How does a binder grip a helical surface where greasy side chains sit beside serines and glutamates? This site on LuxU, a bacterial phosphorelay protein, poses that problem: covering hydrocarbon is favorable, but burying a polar group without a partner is costly.

Target: MDLLNKNKIDTLASEIGQENVPVLLGIFLSELASYEETLRGQEHGDSEYLKEVSHALKSSAASFGADKLCAKAIEIDSMVKLGLDMDVVAEHDDLQRLLKETRERYERLQPSSEA

Starting nanobody: QVQLQESGGGLVQPGSSLRLSCAASGFTFSRYAMHWVRQAPGKGPEWVSIISSGGSTTNYATSVKGRFSISRDNPSKTLYLQMNSLRPEDSAVYYCARRKFGDILRIFRGEGFDYRGQGTQVTVSS

Backbone model:
């Protein structure tokens, strides 16, 4: 399972136009940075925020081909919906690590990487 | 109750600068990415800019990049848009906005913003 699935990015580019991909990428990266910053600033165990972020990430991560992040978001969202026991501290840490890895991978796509 | 209130608009000449402000209340401002969206008469909404919750990352629509600068002050729960080198094409009602997480394509189209203020009018006219 990939941090970045190029086929889905190519599909996205064909749907919206290649020239618009950098703008959407910028929005995506800013939202990932928001999730990272918020998770870093909170004490572990805020399951309500994990629910919100996991639900939100499913569609954005799927659209951009962030399959590993999408799968993690689906996993957390499902555990919350089904009322399953969840190690909130471990899931918080795992999501935070994966957000950072995903953002760093997608930053390499930015046309202004030399800035 | 989420409330957003924009201010700082006005009538200016081309090439002028304006600074818009947005006062936020009713939610934990520092948890959310914030956006500026604008809507010109007879047109659909247009996404302008995003800033991450901590302010570390900013991005702009191609039409305003290099001229506009988004910033925030989390202690005062205030969002800003510095608009330089204004053009007649920038004339619009400007809204600060927060959205639910998710659907990034709708944001790009200027849609999917759950919460917006009443807006502030910017008119750039020679």
């Amino acid at each position: 399972m990939d941090l970045l699935n190029k086929n889905k990015i190519d599909t996205l580019a064909s749907e919206i136009g290649q020239e618009n991909v950098p703008v959407l990428l910028g929005i995506f990266l800013s939202e990932l940075a928001s999730y990272e910053e918020t998770l870093r600033g909170q004490e572990h165990g805020d399951s309500e925020y994990l629910k919100e972020v996991s639900h939100a990430l499913k569609s954005s991560a799927a659209s951009f081909g962030a399959d590993k992040l999408c799968a993690k978001a689906i996993e957390i969202d499902s555990m919350v919906k089904l009322g399953l026991d969840m190690d909130v501290v471990a899931e918080h840490d795992d999501l935070q690590r994966l957000l950072k890895e995903t953002r760093e991978r997608y930053e390499r796509l930015q046309p202004s990487s030399e800035a | 109750q989420v409330q957003l209130q924009e201010s700082g608009g006005g009538l200016v000449q081309p090439g002028s600068s304006l600074r818009l402000s947005c006062a936020a209340s009713g939610f934990t401002f520092s948890r959310y990415a914030m956006h500026w969206v604008r809507q010109a008469p007879g047109k659909g909404p247009e996404w302008v800019s995003i800033i991450s919750s901590g302010g570390s990352t900013t991005n702009y629509a191609t039409s305003v990049k290099g001229r506009f600068s988004i910033s925030r002050d989390n202690p005062s729960k205030t969002l800003y848009l510095q608009m330089n080198s204004l053009r007649p094409e920038d004339s619009a009602v400007y809204y600060c906005a927060r959205r639910k997480f998710g659907d990034i394509l709708r944001i790009f189209r200027g849609e999917g913003f759950d919460y917006r203020g009443q807006g502030t009018q910017v008119t750039v006219s020679s």

Structures and outcomes are computed rather than measured, with each shift in binding reflecting how a structure predictor scores the interface. Numbering is sequential along each chain. Changed residues are the binder's, and the residues they touch are the target's.

## Variant 1

What do Arg31Tyr in CDR1 and Arg99Ser in CDR3 do? Arg31 touches Thr38 and forms a salt bridge with Asp46, while Arg99 pairs with Glu31.

Result: Computed binding goes up, making this the baseline. Tyr31 keeps Thr38, adds Tyr49 and hydrogen-bonds to Gln42, which may outweigh both lost salt bridges.

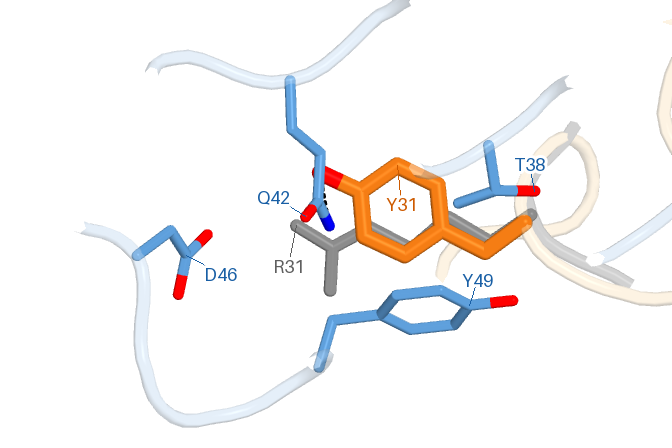
Arg31Tyr (old side chain gray, new orange) with target Thr38, Gln42, Asp46 and Tyr49 (blue). Dashes in these pictures mark polar contacts in a single prediction; a bond that most other predictions lack is treated as absent in the text.

## Variant 2

How about Tyr31Arg, Tyr32Val, Ser52Met and Phe108Ser? Tyr31 touches Tyr49, Tyr32 bonds to Glu52, CDR2's Ser52 bonds to Glu37, and CDR3's Phe108 covers Val23 and Leu24.

Result: It ranks far worse, and the model cannot place it reliably. Removing three aromatic rings may cost too much.

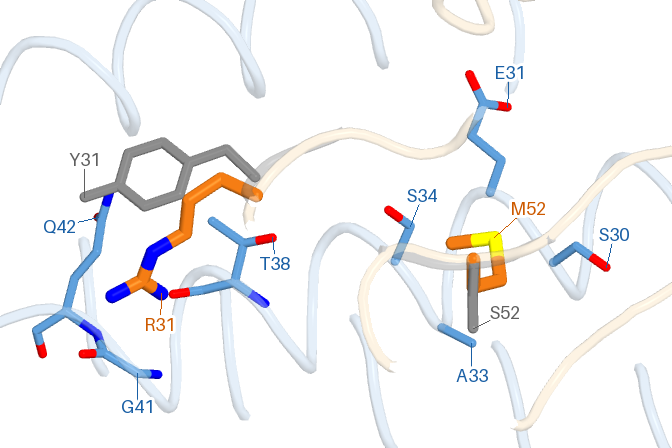
Tyr31Arg and Ser52Met, overlaid on the earlier pose, near target Ser34 and Thr38.

## Variant 3

What follows from Ala33Ile in CDR1 and Thr57Ile in CDR2? The alanine grazes Ser34, and the threonine rests on Ser30.

Result: Computed binding goes down sharply. Both isoleucines add packing, but binder Tyr31 and Ser53 lose hydrogen bonds to Thr38 and Glu37, perhaps displaced by the bulk.

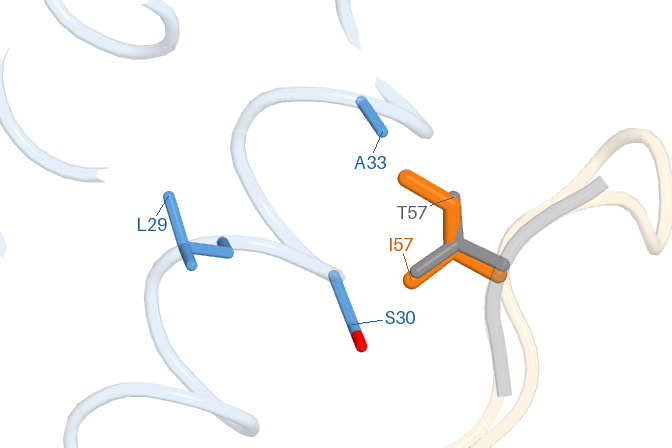
Thr57Ile beside target Ser30 and Ala33.

## Variant 4

Where do Tyr32Phe, Phe101Leu and Phe108Ala lead? Tyr32 bonds to Glu52, Phe101 touches Ala56, and Phe108 covers Asn20, Val23 and Leu24.

Result: The variant is inferior by the score. Leu101 meets Tyr35, the Glu52 bond disappears and Ala108 keeps only Leu24, losses that probably contribute.

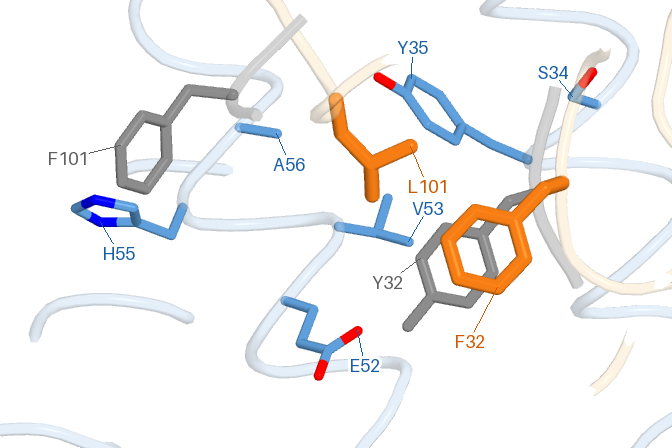
Phe101Leu and Tyr32Phe near target Tyr35 and Glu52.

## Variant 5

What happens with Tyr31Arg and Gly54Pro? Tyr31 bonds to Thr38 and Gln42, and Gly54's backbone to Glu37.

Result: It is less likely to bind, by the model. Arg31 packs without those bonds. Proline has no amide hydrogen to donate, and binder Ser52 and Ser53 also lose their bonds to Glu37, a plausible cost.

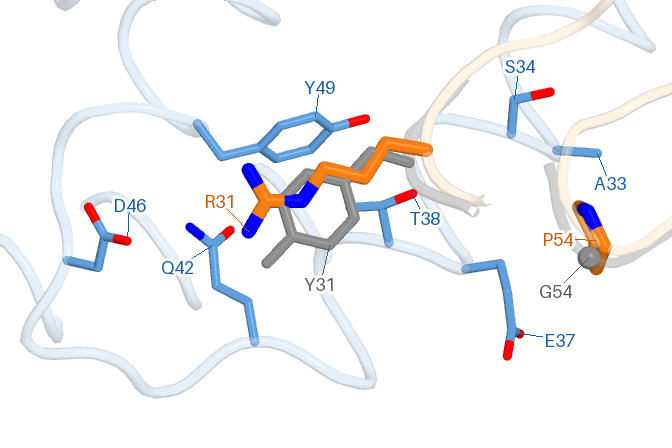
Tyr31Arg and Gly54Pro near target Glu37, Thr38 and Tyr49.

## Variant 6

How do Ser52Asn, Gly102Asn and Ile107Trp fare? Ser52 bonds to Glu37, Gly102 skims Ala56 and Ser60, and Ile107 touches Ile27.

Result: They rank far worse, with no trustworthy pose. All three are larger, so crowding is possible.

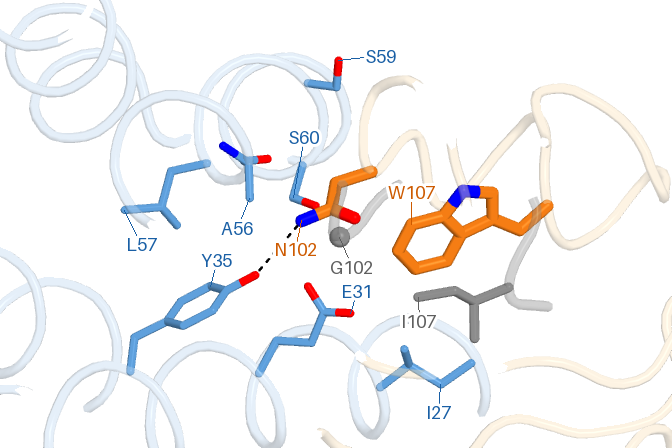
Gly102Asn and Ile107Trp with target Ile27, Ala56 and Ser60.

## Variant 7

What about Ile50Glu, Gly54His and Phe101Ile? CDR2's Ile50 lies against Ile27 and Ser30, Gly54 bonds to Glu37, and Phe101 touches Ala56.

Result: Computed binding goes down. Glu50 bonds to Ser30 but sits near Glu31, and CDR2 loses bonds to Glu37 and Thr38. Charge repulsion may compound those losses.

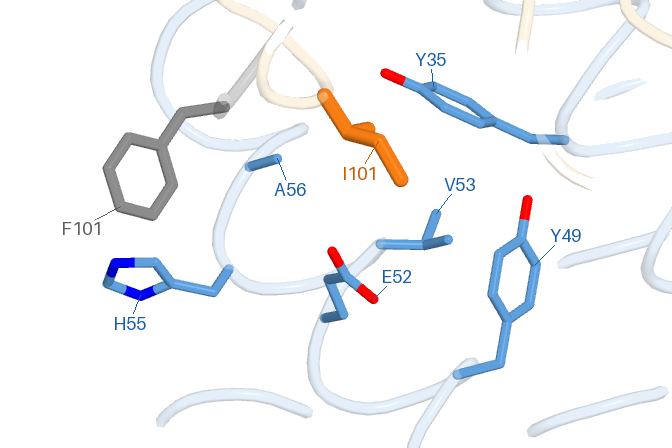
Phe101Ile near target Glu52 and Ala56.

## Variant 8

What if Ala33Ile joins Ser53Thr and Gly54Lys? The alanine grazes Ser34, Ser53 bonds to Ser34, Glu37 and Thr38, and Gly54 bonds to Glu37.

Result: This ranks better and becomes the baseline. Ile33 meets Glu31, Ser34 and Tyr35, Thr53 bonds to Ser34 and Thr38, and Lys54 leans on Glu37. The pose shifts, taking binder Tyr31 off Thr38 and bringing binder Phe101 onto Leu24, Ser63 and Phe64. Burying that ring plausibly drives the gain.

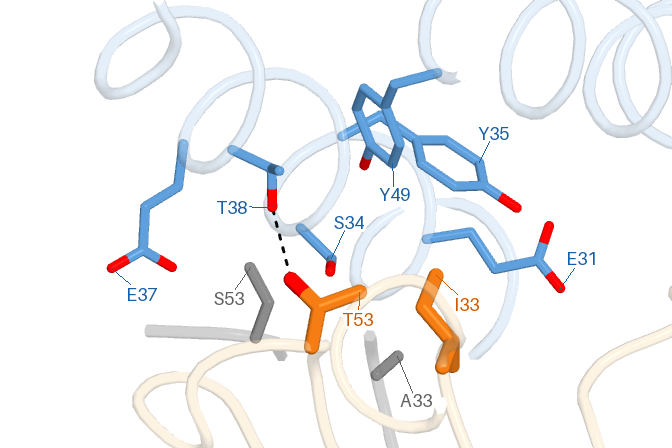
Ser53Thr and Ala33Ile with target Ser34, Tyr35 and Thr38.

## Variant 9

What comes of Thr57Ile with Lys100Met? Thr57 rests on Ser30, while CDR3's Lys100 has no regular partner.

Result: By the model, binding is much less likely. Ile57 adds target Ala33 and Met100 brushes Glu52, but binder Phe101 loses Leu24 and Ser63, suggesting a disturbed CDR3.

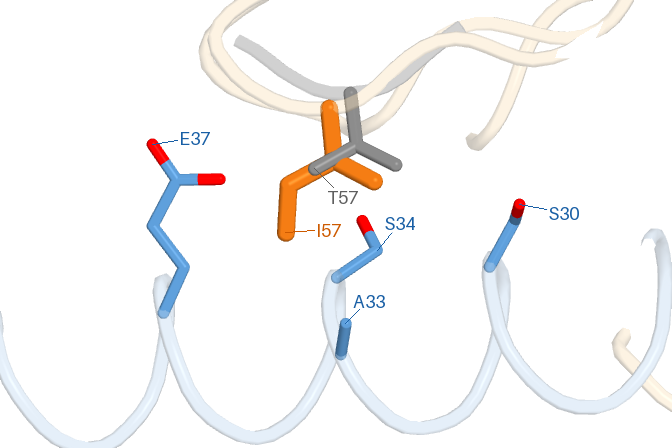
Thr57Ile near target Ser30, Ala33 and Ser34.

## Variant 10

And Lys100Met with CDR1's Thr28Lys? Neither old residue contacts the target consistently.

Result: It ranks far worse. Lys28 finds no partner and Met100 only grazes His55, so contacts don't explain the drop. Lys100Met is the suspect shared with variant 9.

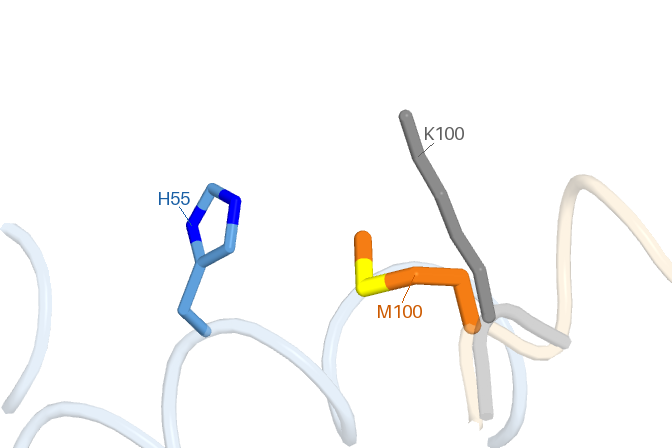
Lys100Met beside target His55.

## Variant 11

What do Lys54Leu and Leu105Asp bring? Lys54 leans on Glu37, and CDR3's Leu105 on Leu12.

Result: Computed binding goes down steeply, and no convincing pose emerges. Aspartate's charge probably suits that greasy spot poorly, though either change could be responsible.

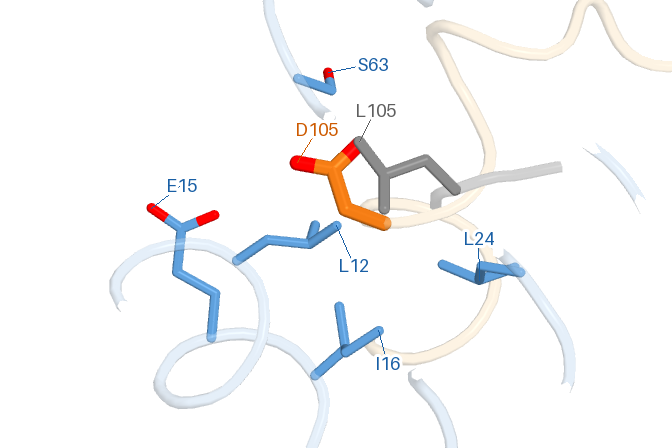
Leu105Asp with target Leu12, Glu15 and Leu24.

## Variant 12

How do Ile33Phe, Ser52Gly and Thr53Pro compare? All three old residues contact Ser34, and Thr53 also bonds to Thr38.

Result: They are far inferior by the score. Phe33 trades Tyr35 for Ser30, Gly52 loses contact, and Pro53 makes neither of threonine's hydrogen bonds, a likely penalty.

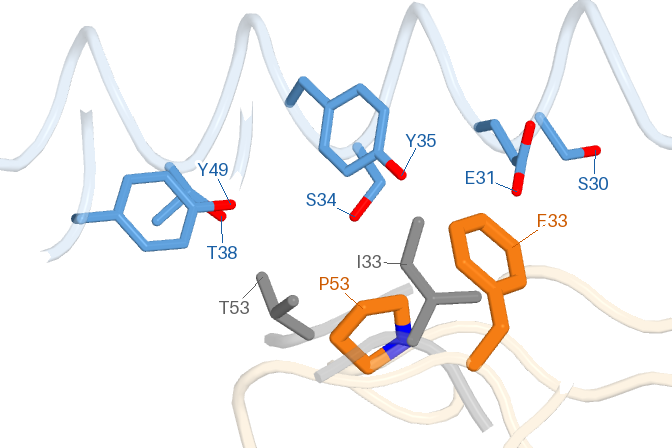
Ile33Phe and Thr53Pro near target Ser34, Tyr35 and Thr38.

## Variant 13

What is the effect of His35Val, Ser52Thr and Thr57Asn? CDR1's His35 skims Ile27, Ser52 touches Ser34, and Thr57 touches Ser30.

Result: The variant ranks far worse. The binder shifts, with Thr52 reaching Ile27 and Ser30 while CDR1 loses contacts with Tyr49, Glu52 and Ser34, apparently a poor exchange.

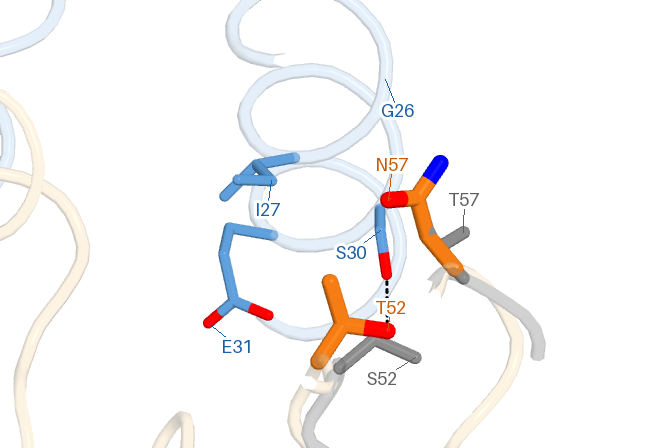
Ser52Thr and Thr57Asn near target Ile27 and Ser30, with the old binder overlaid on the new pose.

## Variant 14

Where do Thr28Lys, Thr57Ile, Ser99Leu and Phe108Tyr land? Thr28 lacks a steady partner, Thr57 touches Ser30, Ser99 grazes Glu31, and Phe108 covers the patch around Val23.

Result: Superior by the score, this is the new baseline. Ile57 adds target Ala33, and Tyr108 keeps Asn20, Val23 and Leu24. Lys28 and Leu99 make no lasting contact, but binder Tyr31 gains Glu48 and Leu105 gains Leu24. Extra packing may help, though no single change earns the credit.

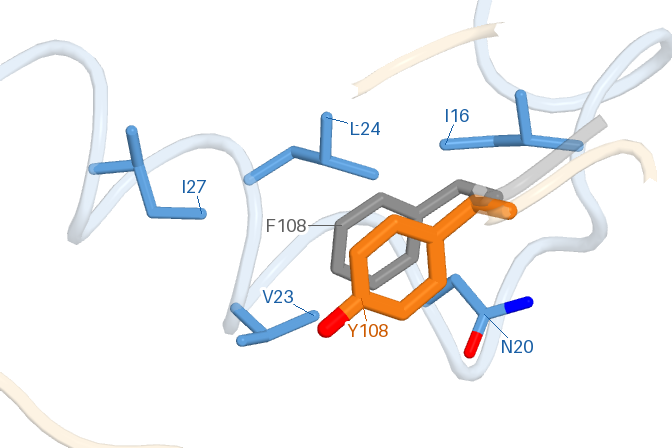
Phe108Tyr with target Asn20, Val23 and Leu24.

## Variant 15

What about Lys28Thr, Tyr32Arg, Phe101His and Tyr108Arg? Lys28 is free, Tyr32 bonds to Glu52, Phe101 nestles among Leu24, Ile27, Phe28 and Phe64, and Tyr108 covers Val23.

Result: Computed binding goes down greatly. Arg32 gains a salt bridge to Glu52, but Arg108 loses Val23 and His101 moves to His55. Losing the buried phenyl ring probably matters, even with binder Ile104 partly filling in.

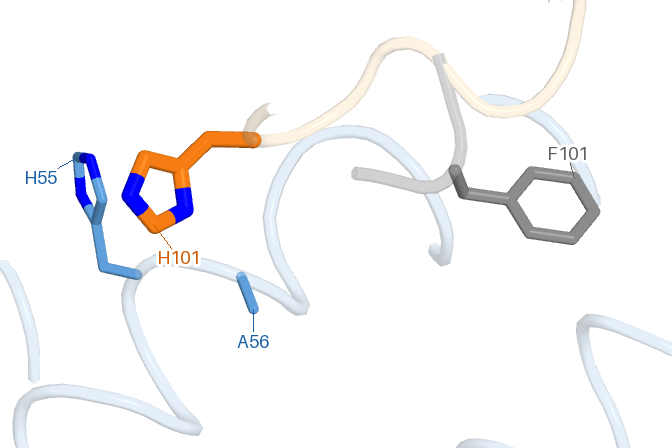
Phe101His near target His55 and Ala56, with the old binder overlaid on the new pose.

## Variant 16

How do Tyr31Arg, Gly102Lys and Tyr108Phe perform? Tyr31 touches Glu48, Tyr49 and Glu52, Gly102 has no regular partner, and Tyr108 covers Val23 and Leu24.

Result: The ranking is about level, so the baseline stays. Arg31 pairs with Asp46 and Glu52, Lys102 grazes Ser59, and Phe108 adds Ile16 and Ile27. Losses elsewhere, including binder Tyr32's bond to Glu52, may cancel these gains.

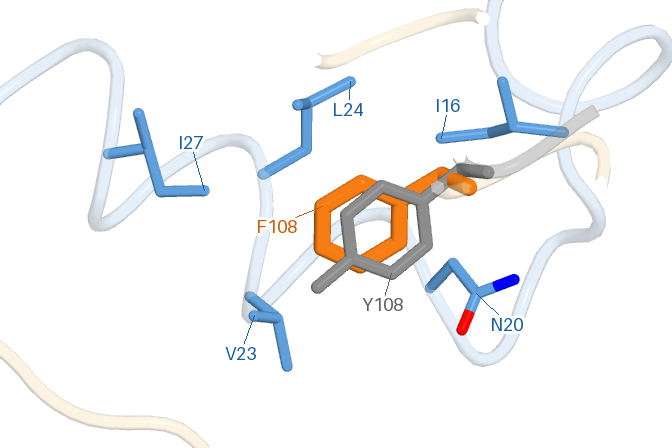
Tyr108Phe with target Ile16, Val23 and Ile27.

## Variant 17

What follows from Lys28Thr, Ile33Tyr, Ser52Gly and Arg109Lys? Lys28 is free, Ile33 and Ser52 touch Ser34, and CDR3's Arg109 forms a salt bridge with Glu15.

Result: The model finds it less likely to bind. Tyr33 bonds to Glu31 but leaves Ser34, and Lys109 touches Glu15 without the bridge. Either loss could contribute.

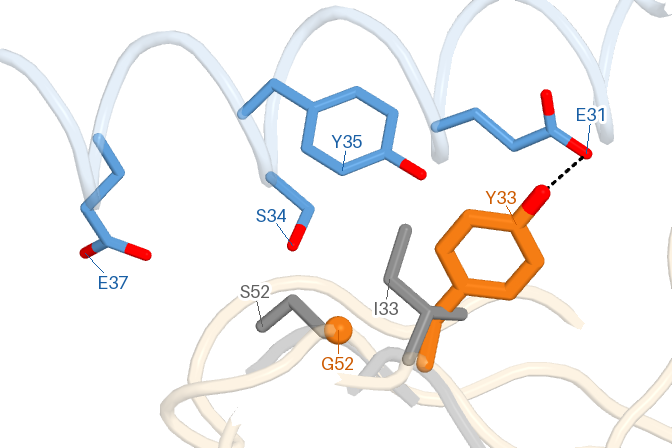
Ile33Tyr and Ser52Gly near target Glu31 and Ser34.

## Variant 18

What happens with Ser52Gly and Gly102Glu? Ser52 rests on Ser34, while Gly102 has no consistent contact.

Result: Computed binding goes up, and both changes are kept. Gly52 only skims Ser34, and Glu102 lies against Ser59. Binder Leu99 gains Glu31 and Ile104 gains Leu24 as Leu105 lets go, so a resettled CDR3 may explain the gain.

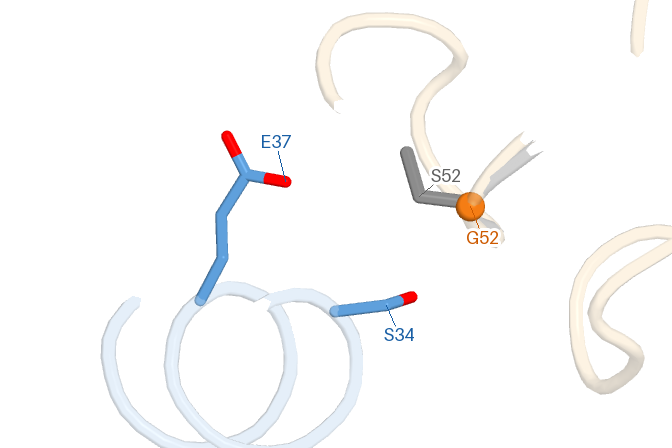
Ser52Gly beside target Ser34 and Glu37.

## What the predictions favor

Variant 18 is the best overall, with a confidently predicted interface and a far better rank than the start. It carries Thr28Lys, Arg31Tyr, Ala33Ile, Ser52Gly, Ser53Thr, Gly54Lys, Thr57Ile, Arg99Leu, Gly102Glu and Phe108Tyr.

Final design: QVQLQESGGGLVQPGSSLRLSCAASGFKFSYYIMHWVRQAPGKGPEWVSIIGTKGSITNYATSVKGRFSISRDNPSKTLYLQMNSLRPEDSAVYYCARLKFEDILRIYRGEGFDYRGQGTQVTVSS

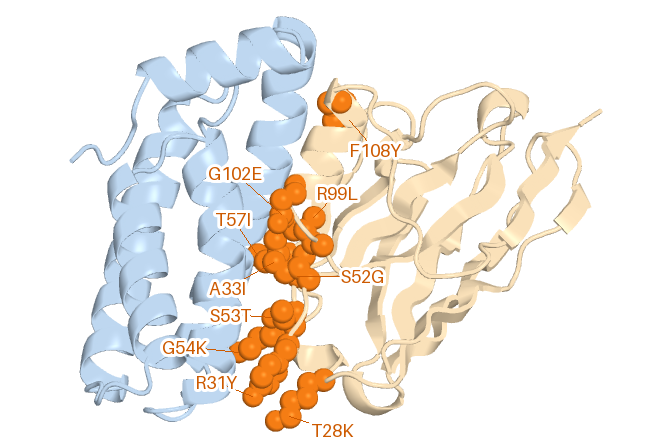
The final complex, target pale blue and binder pale orange, with side chains that differ from the start as orange spheres.

The predictions favor covering LuxU's greasy patch with rings: binder Phe101 against target Leu24, Ile27, Phe28 and Phe64, with framework Trp47 and a tyrosine or phenylalanine at 108 over target Val23. Along the helix around target Ser34, they favor binder Ile33 and Ile57, though only in suitable combinations, and a small hydroxyl side chain at 53 bonding to target Thr38. The acidic edges take polar partners: binder Lys28, Tyr32, Ser56 and Arg109 meet target Glu48, Glu52, Glu37 and Glu15, respectively, while binder Tyr31 rests on target Tyr49.

Because every variant combines changes, the warnings are inferences. In the binder, the predictions disfavor proline at 53 or 54, acids at 50 or 105, and small or charged residues at 108. They also caution against replacing Phe101, or swapping Lys100 for methionine even though that lysine has no steady partner on the target.